# Nanobody mutants against a Fibrobacter DUF4258 protein

The target was a DUF4258 domain-containing protein from Fibrobacter.

Target sequence: MNIKISEHAKQRMDERGVSEEQVRNFFDSNEPISYWKISDFDNSVILVDTVFDGCKFRLVYNALTDTLITLFPRR

Starting nanobody, numbered sequentially along the chain: QVQLVESGGGMVQPGGSLRLSCAASGFTIWVLDMSWVRRAPGKGPEWVSTIQYDGSIINYADSVKGRFTISRDNAKNTLYLQMNSLKPEDTALYYCAALGNRRWRLHWGQGTQVTVSS

The predicted pose of the binder on its target:
């Protein structure tokens, strides 16, 4: 699938050493998602947790616009 | 095309129980992660619970943990929410949502009303 990656998300990815390939592979994966929820602030936004290079991240994905808005490390 | 129809809402006294259902049509739910979201009067959405397509992973909001149980019956193509020990703050319109893993797209039901009052 072709998601959009916002400029803000690209900057966060660069800061954390996360590649665009890693992000696209995650969204193309059929692996079970360990944790996701619908945002309390926007019904179109999904918060989804995953691991890149052994580090936990939360991805903020807008399912209406098909856009990764941002990501940030967890714990 | 996925259609989701919630049912089982109603009026109940505090401490009571209700079981909500979300019947899917036009698609089988065994390939979809499913979720319950509620919207109280005058408030924004509040995520309640999520269940994986195969039932292997289940998560709850802290506000409902221990009182609500999400489940799915793939043979009946139906998602459930068993709500016990209901409180007035559980009063809300409860929506069923489905996440299609191939396109990361949300599908929504129309909601069923739950009212908890003395």
């Amino acid at each position: 699938m072709n998601i959009k990656i916002s400029e803000h998300a690209k900057q966060r990815m660069d800061e954390r050493g996360v590649s665009e390939e890693q992000v696209r592979n995650f969204f193309d994966s059929n692996e079970p998602i360990s944790y996701w929820k619908i945002s309390d602030f926007d019904n179109s936004v999904i918060l989804v947790d995953t691991v890149f290079d052994g580090c936990k991240f939360r991805l903020v994905y807008n399912a209406l616009t098909d856009t990764l808005i941002t990501l940030f490390p967890r714990r | 095309q996925v259609q989701l129809v919630e049912s089982g809402g109603g009026m109940v006294q505090p401490g009571g129980s209700l079981r909500l259902s979300c019947a899917a049509s036009g698609f089988t739910i065994w390939v979809l992660d499913m979720s319950w979201v509620r919207r109280a009067p005058g408030k924004g959405p509040e995520w309640v619970s999520t269940i994986q397509y195969d039932g292997s992973i289940i998560n709850y909001a802290d506000s409902v943990k221990g009182r609500f149980t999400i489940s799915r019956d793939n043979a009946k193509n139906t998602l459930y929410l068993q709500m016990n020990s209901l409180k007035p703050e559980d009063t809300a319109l409860y929506y069923c949502a489905a996440l299609g893993n191939r396109r990361w797209r949300l599908h929504w039901g129309q909601g069923t009303q739950v009212t908890v009052s003395s």

All structures and binding effects described here were computed, and none was measured.

## CDR3 and the surface around target Trp36

The first mutant changed the binder's arginine 102 to isoleucine and tryptophan 104 to methionine, both in CDR3. Arg102 had only grazed target Met1, while Trp104 lay against target Met1, Phe26, Phe27, Ile33, Val48 and Tyr61 and hydrogen-bonded to the Phe27 backbone. Predicted affinity was far lower, so the starting design remained the incumbent. No reliable binding pose emerged; a thin, flexible methionine probably could not cover this hydrophobic pocket as an indole ring did.

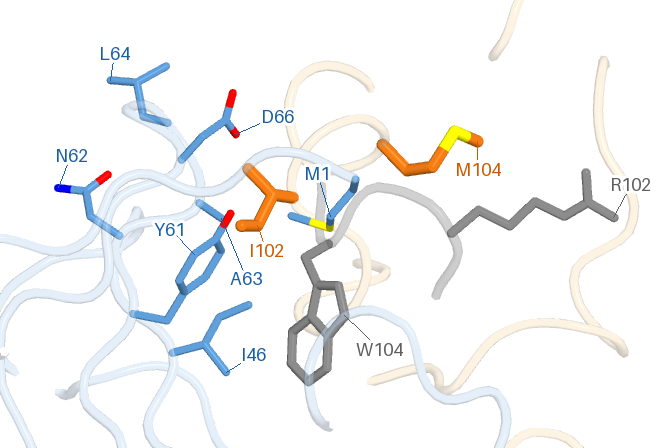
Arginine 102 to isoleucine and tryptophan 104 to methionine, overlaid on the earlier pose near target Met1 and Tyr61, with old side chains gray, new ones orange and target residues blue. Each close-up shows one of several predicted models, with close polar atoms joined by dashes; the discussion ignores those that don't recur across predictions.

Next came serine 35 to asparagine in CDR1 and tyrosine 53 to phenylalanine in CDR2. Ser35 had rested on target Trp36, and Tyr53 had brushed target Pro32. The pair was predicted to destabilize the complex strongly. Asn35 still met Trp36 and Phe53 settled against Pro32, but binder Thr50 lost its packing and hydrogen bond with Trp36, and binder Trp47 left target Tyr35. The larger asparagine may have crowded its neighbors.

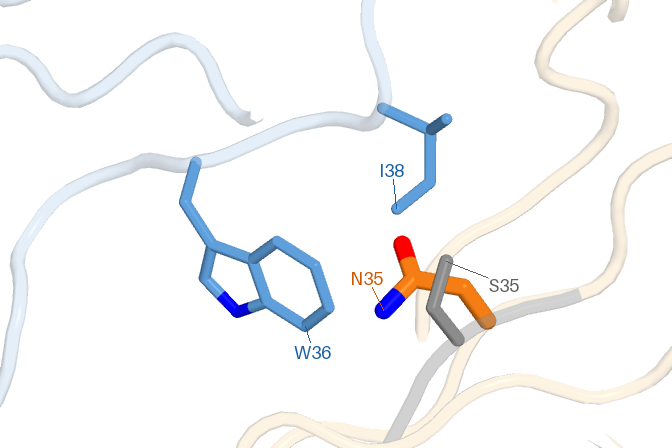
Serine 35 to asparagine, beside target Trp36 and Ile38.

Aspartate 33 to glycine in CDR1 was combined with asparagine 101 to arginine in CDR3. Asp33 had packed against and hydrogen-bonded to target Trp36, whereas Asn101 had scarcely reached target Phe27 and Asn30. Predicted affinity was far higher, and this mutant became the incumbent. Arg101 formed a hydrogen bond to Asn30, although Gly33 hardly met Trp36 and binder Trp104 lost its bond to Phe27. Arginine's longer reach plausibly outweighed the losses, but neither mutation was tested alone.

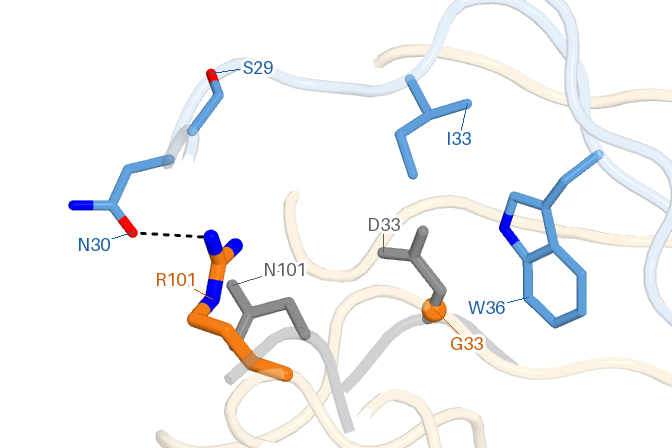
Asparagine 101 to arginine and aspartate 33 to glycine, with target Asn30, Ile33 and Trp36.

## CDR2 and CDR3

Another mutant carried glutamine 52 to tyrosine and arginine 101 to tyrosine. Gln52 had lain against target Ile33 and hydrogen-bonded to its backbone, and Arg101 had bonded to target Asn30. These mutations were predicted to destabilize the complex severely. The binder could not be placed with confidence. Rigid rings may have fitted poorly where flexible polar side chains had reached the target's loop.

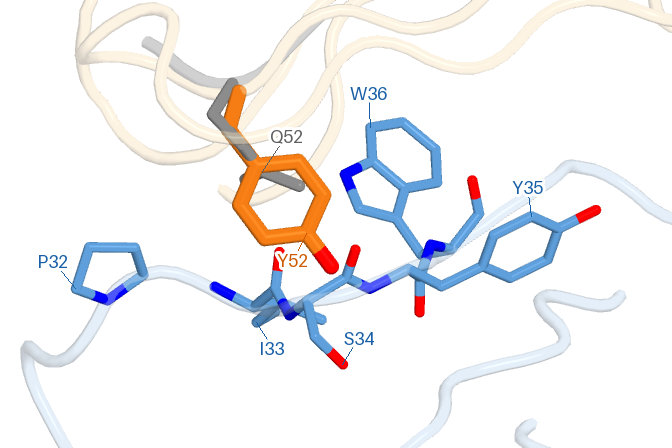
Glutamine 52 to tyrosine, overlaid on the earlier pose near target Pro32, Ile33 and Ser34.

Isoleucine 57 to arginine was tried with leucine 106 to serine. Ile57 had touched target Ser34, and Leu106 had sat among target Ile38, Ser44, Ile46 and Ala63. The result was a much lower predicted affinity, with no dependable model of the complex. A small polar serine would probably have left that largely nonpolar patch uncovered, though the arginine could also have contributed.

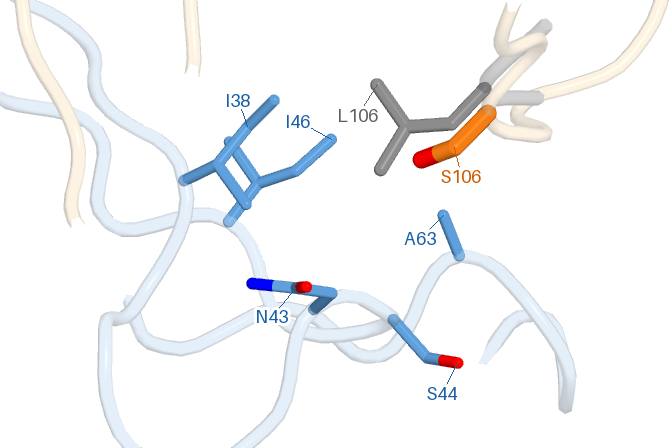
Leucine 106 to serine, overlaid on the earlier pose among target Ile38, Ile46 and Ala63.

The next pair was isoleucine 57 to threonine, at the contact with target Ser34, and tryptophan 104 to leucine, in the pocket lined by target Phe26, Phe27 and Tyr61. Predicted affinity fell far below the incumbent's, and the pose was uncertain. Both replacements offered less nonpolar surface, and leucine was probably too small for the pocket.

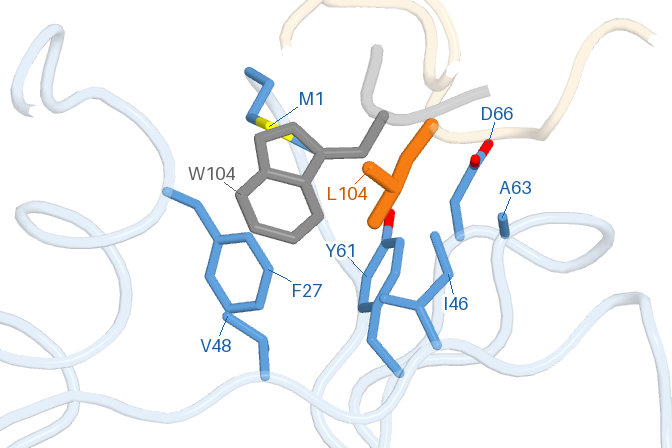
Tryptophan 104 to leucine, overlaid on the earlier pose near target Phe27, Val48 and Tyr61.

## CDR1 and CDR2 near target Pro32 and Trp36

Within CDR1, tryptophan 30 to serine accompanied glycine 33 to aspartate. Trp30 had made no consistent target contact, and Gly33 had only skimmed target Trp36. The mutations were predicted to stabilize the complex, and both were carried forward. Asp33 recovered its packing and hydrogen bond with Trp36, binder Trp47 returned to target Tyr35, and binder Trp104 again bonded to the target's Phe27 backbone. These restored contacts offered the likeliest explanation, although Ser30, still off the interface, might have helped indirectly.

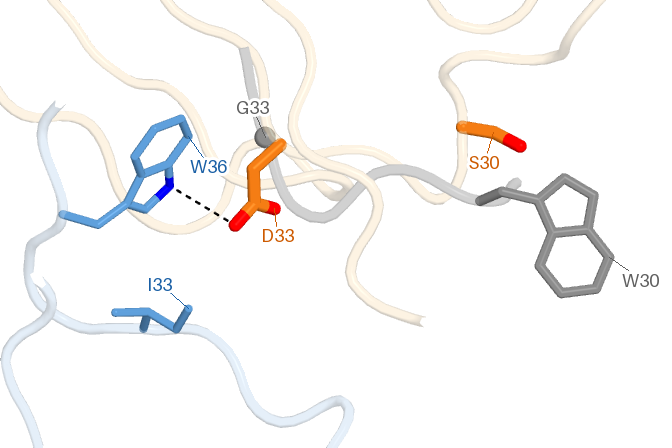
Glycine 33 to aspartate and tryptophan 30 to serine, with target Ile33 and Trp36.

A triple mutant changed isoleucine 29 to phenylalanine, valine 31 to arginine and glutamine 52 to serine. Of these, only Gln52 had steadily engaged the target, at Ile33. Predicted affinity was higher, making this the new incumbent. Phe29 and Arg31 found no lasting partners and Ser52 merely brushed target Pro32, but binder Tyr53 now packed against Pro32 and binder Asn59 hydrogen-bonded to the target's Ser34 backbone. The smaller serine may have let CDR2 settle closer, or the other mutations may have reshaped CDR1.

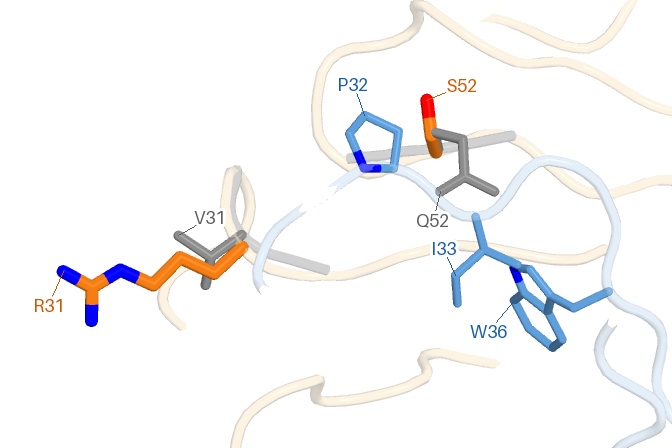
Glutamine 52 to serine and valine 31 to arginine, with target Pro32, Ile33 and Trp36.

Serine 35 to arginine was then paired with aspartate 54 to glutamate. Ser35 had sat against target Trp36, and Asp54 at the fringe of target Pro32. Together they were predicted to destabilize the complex greatly, and no convincing pose was found. As with asparagine earlier, position 35 seemed to lack room for a larger side chain.

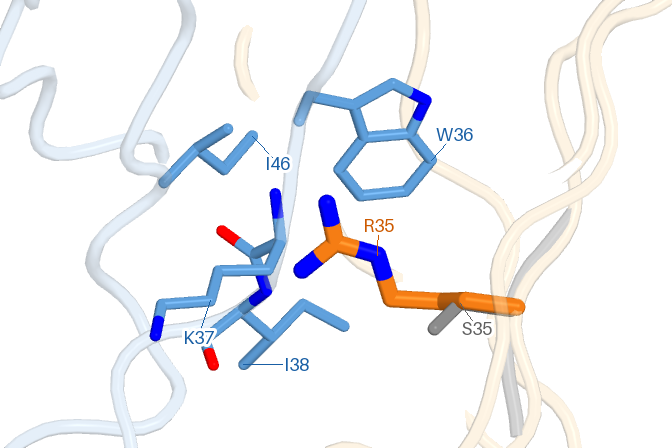
Serine 35 to arginine, overlaid on the earlier pose near target Trp36, Ile38 and Ile46.

## The target's Phe27 pocket and Trp36 strand

Tyrosine 53 to glutamine came with tryptophan 104 to leucine. In the incumbent, Tyr53 lay on target Pro32 and hydrogen-bonded to the target's Asn30 backbone, while Trp104 filled its pocket. This mutant's predicted affinity was far lower. Gln53 had no steady partner. Leu104 touched target Phe26, Phe27, Ile46 and Tyr61 but missed Met1, Ile33 and Val48, and its side chain could not donate a hydrogen bond. Losses at both positions probably mattered.

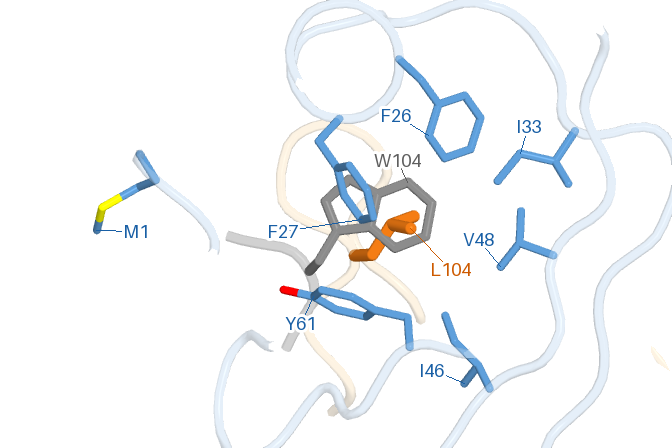
Tryptophan 104 to leucine, among target Phe26, Phe27, Ile46 and Tyr61.

Methionine 34 to isoleucine and asparagine 59 to valine followed. Binder Met34 had hardly reached target Trp36, while Asn59 had packed against target Tyr35 and bonded to the target's Ser34 backbone. The combination was predicted to destabilize the complex strongly. Ile34 remained marginal, and Val59 kept the Tyr35 contact without the hydrogen bond. Binder Ser35 also came away from Trp36, so both a missing polar group and a shift in CDR1 were plausible causes.

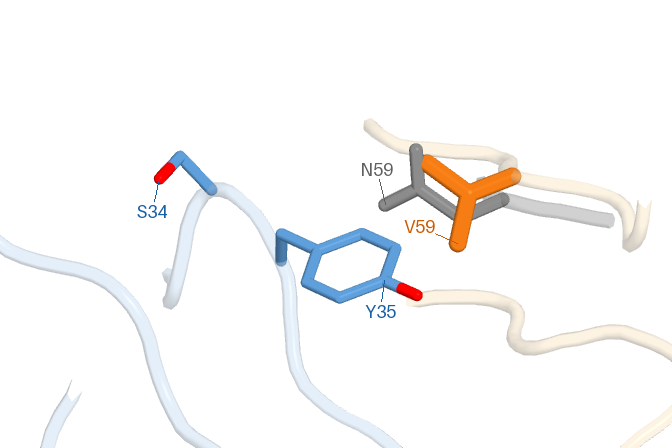
Asparagine 59 to valine, beside target Ser34 and Tyr35.

In CDR3, leucine 99 to tryptophan was joined by arginine 101 to tyrosine. Leu99 had contacted target Trp36 and Ile46. Arg101 by now lay along target Ile33 and hydrogen-bonded to the backbone of target Ser29 and Glu31. Predicted affinity was much lower, and the binder's placement was unresolved. Tryptophan may have overfilled the leucine's space, and tyrosine was unlikely to replace arginine's spread of hydrogen-bond donors.

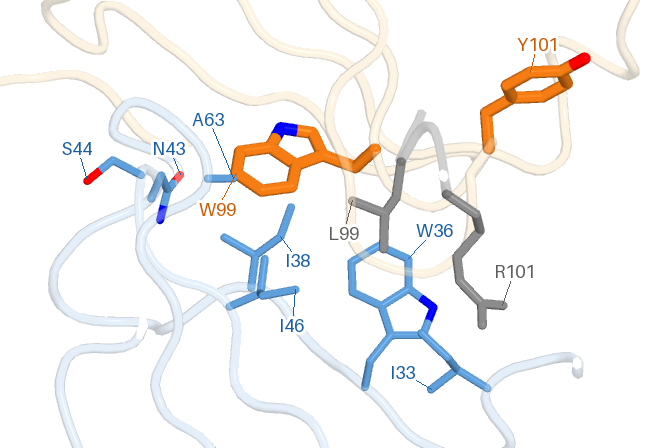
Leucine 99 to tryptophan and arginine 101 to tyrosine, with target Ile33, Trp36 and Ile46.

Another mutant changed threonine 50 to isoleucine and tryptophan 104 to isoleucine. Each old residue had combined packing with a hydrogen bond to the target's backbone, Thr50 at Trp36 and Trp104 at Phe27. The mutations were predicted to destabilize the complex severely. No trustworthy pose was available, but isoleucine's side chain could have made neither bond, which suggested that hydrophobicity alone was insufficient.

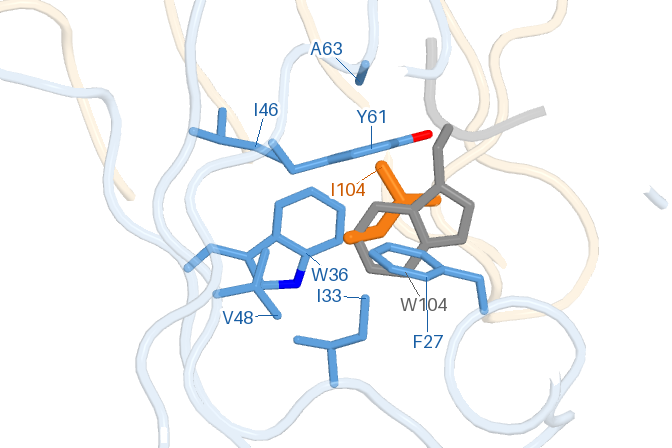
Tryptophan 104 to isoleucine, near target Phe27, Val48 and Tyr61.

Adjacent CDR1 residues changed together: aspartate 33 to tryptophan, methionine 34 to tyrosine and serine 35 to methionine. All had touched target Trp36, Met34 only faintly. Predicted affinity dropped far below the incumbent's. The binder adopted a different pose, with Trp33 against target Ile38, Met35 grazing target Ile38 and Asn43, and Tyr34 lacking a steady contact. The added bulk probably left no room for Trp36 in its former seat.

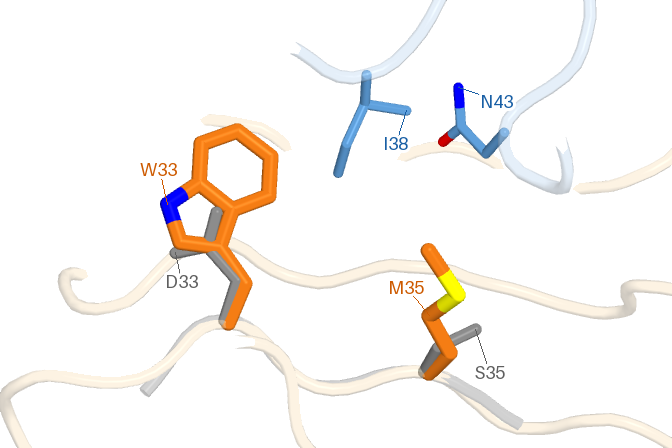
Aspartate 33 to tryptophan and serine 35 to methionine near target Ile38 and Asn43, with the old binder overlaid on the new pose.

## CDR2 and CDR3, from rim to core

Isoleucine 57 to tyrosine was combined with arginine 105 to histidine. Ile57 had rested on target Pro32 and Ser34, and Arg105 had formed a salt bridge with target Asp66. Predicted affinity was lower. Tyr57 kept those contacts and added target Ile33, while His105 made a hydrogen bond to Asp66. Trading a charged pair for a bond from a mostly neutral histidine may have cost more than the extra packing returned.

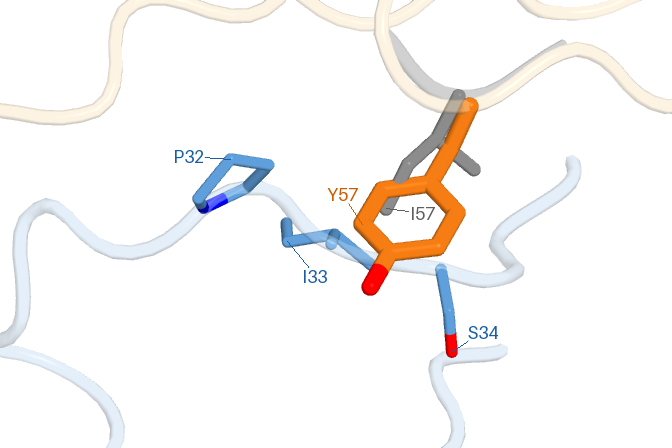
Isoleucine 57 to tyrosine, beside target Pro32, Ile33 and Ser34.

In CDR2, threonine 50 to tryptophan came with serine 56 to valine. Thr50 had packed against target Trp36 and bonded to its backbone, while Ser56 had just reached target Pro32. This pair was predicted to destabilize the complex greatly. Trp50 kept the bond and spread across target Ser34, Tyr35 and Trp36, and Val56 had no stable contact. However, binder Tyr53 lost its bond to target Asn30 and binder Ile57 left Pro32, suggesting that the large ring displaced the rest of CDR2.

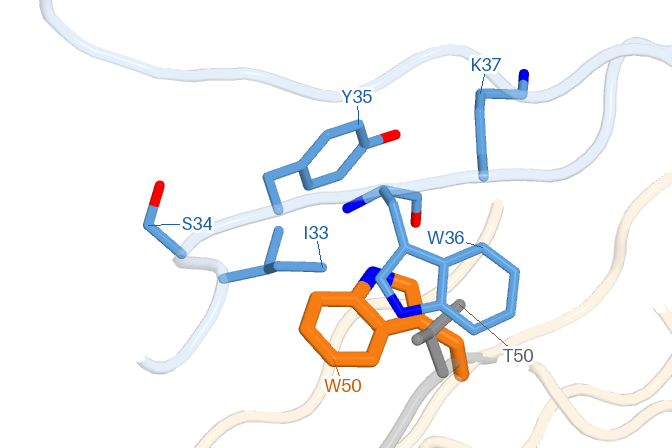
Threonine 50 to tryptophan, against target Ser34, Tyr35 and Trp36.

A further mutant carried aspartate 33 to arginine, arginine 102 to glycine and tryptophan 104 to phenylalanine. Asp33 had bonded to target Trp36, Arg102 had skimmed target Met1, and Trp104 had occupied the pocket at target Phe27. Predicted affinity was far lower, with no well-defined pose. Bulk and reversed charge at 33, a looser CDR3, or a smaller ring lacking the indole's hydrogen-bond donor could each have contributed.

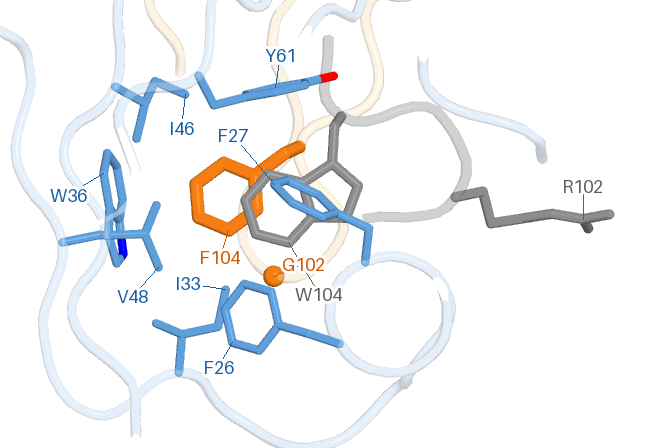
Tryptophan 104 to phenylalanine and arginine 102 to glycine, with target Phe26, Phe27 and Tyr61.

Leucine 99 to isoleucine was tested with arginine 101 to histidine. Leu99 had touched target Trp36 and Ile46, and Arg101 had engaged target Ser29, Glu31 and Ile33. The mutations were predicted to destabilize the complex strongly. Ile99 kept the same partners, whereas His101 retained Ile33 but lost the backbone hydrogen bonds. Histidine was probably too short to reach them, though isoleucine's different branching might also have hurt.

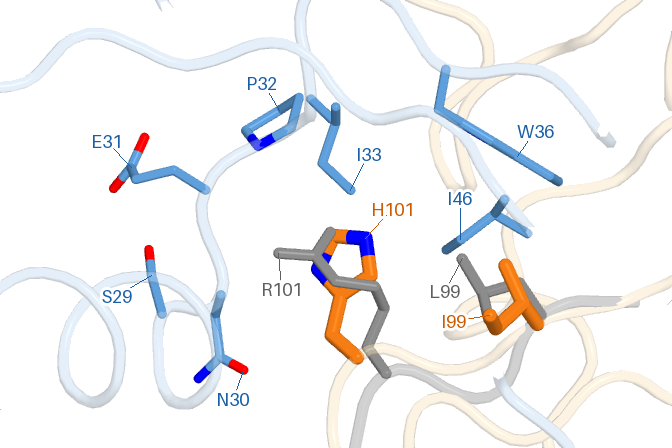
Arginine 101 to histidine and leucine 99 to isoleucine, with target Ser29, Glu31, Ile33 and Trp36.

Serine 52 to arginine was paired with arginine 105 to aspartate. Ser52 had lightly touched target Pro32, and Arg105 had held the salt bridge to target Asp66. Predicted affinity came out lower than the incumbent's. Arg52 packed against Pro32, but binder Tyr53 and Ile57 lost that contact, and Tyr53 its bond to target Asn30. Asp105 only grazed target Ala63. Crowding in CDR2 and the broken salt bridge were both likely costs.

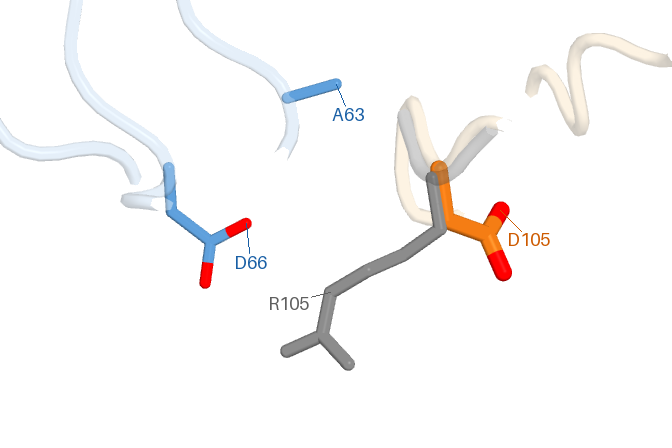
Arginine 105 to aspartate, near target Ala63 and Asp66.

## The whole interface

The best design carried isoleucine 29 to phenylalanine, tryptophan 30 to serine, valine 31 to arginine, glutamine 52 to serine and asparagine 101 to arginine. Its predicted affinity was far higher than the starting design's, and its interface was modelled with confidence.

Final sequence: QVQLVESGGGMVQPGGSLRLSCAASGFTFSRLDMSWVRRAPGKGPEWVSTISYDGSIINYADSVKGRFTISRDNAKNTLYLQMNSLKPEDTALYYCAALGRRRWRLHWGQGTQVTVSS

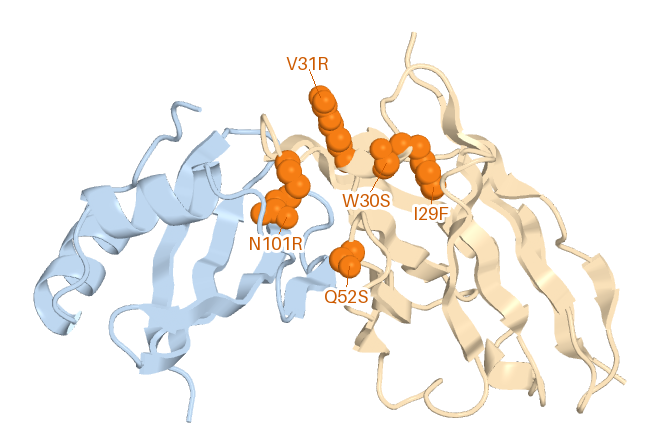
The final complex, with the target pale blue, the binder pale orange and side chains that differ from the start as orange spheres.

Because mutations always came in groups, preferences at single positions remained inferences. The predictions favored a hydrophobic CDR3 core, with tryptophan at 104 filling the target's Phe27 pocket; every mutant with methionine, leucine, isoleucine or phenylalanine there fared far worse. Leucines at 99 and 106 covered the patch around target Ile46, while framework Val37, Trp47 and Trp108, never varied, packed along the target's Trp36 strand.

Around target Trp36, the predictions favored compact polar residues, namely binder Asp33, Ser35 and Thr50, although glycine at 33 was tolerated. Along the neighboring target loop, they favored a small serine at 52, Tyr53 and Ile57 against target Pro32, and hydrogen bonds to the target's backbone from Tyr53, Asn59 and Arg101. A positive charge at binder 105 suited target Asp66. They disfavored added bulk at binder positions 33, 35, 50, 52 and 99, smaller side chains at 104 and 106, and replacements that kept packing while giving up hydrogen bonds to the target's backbone.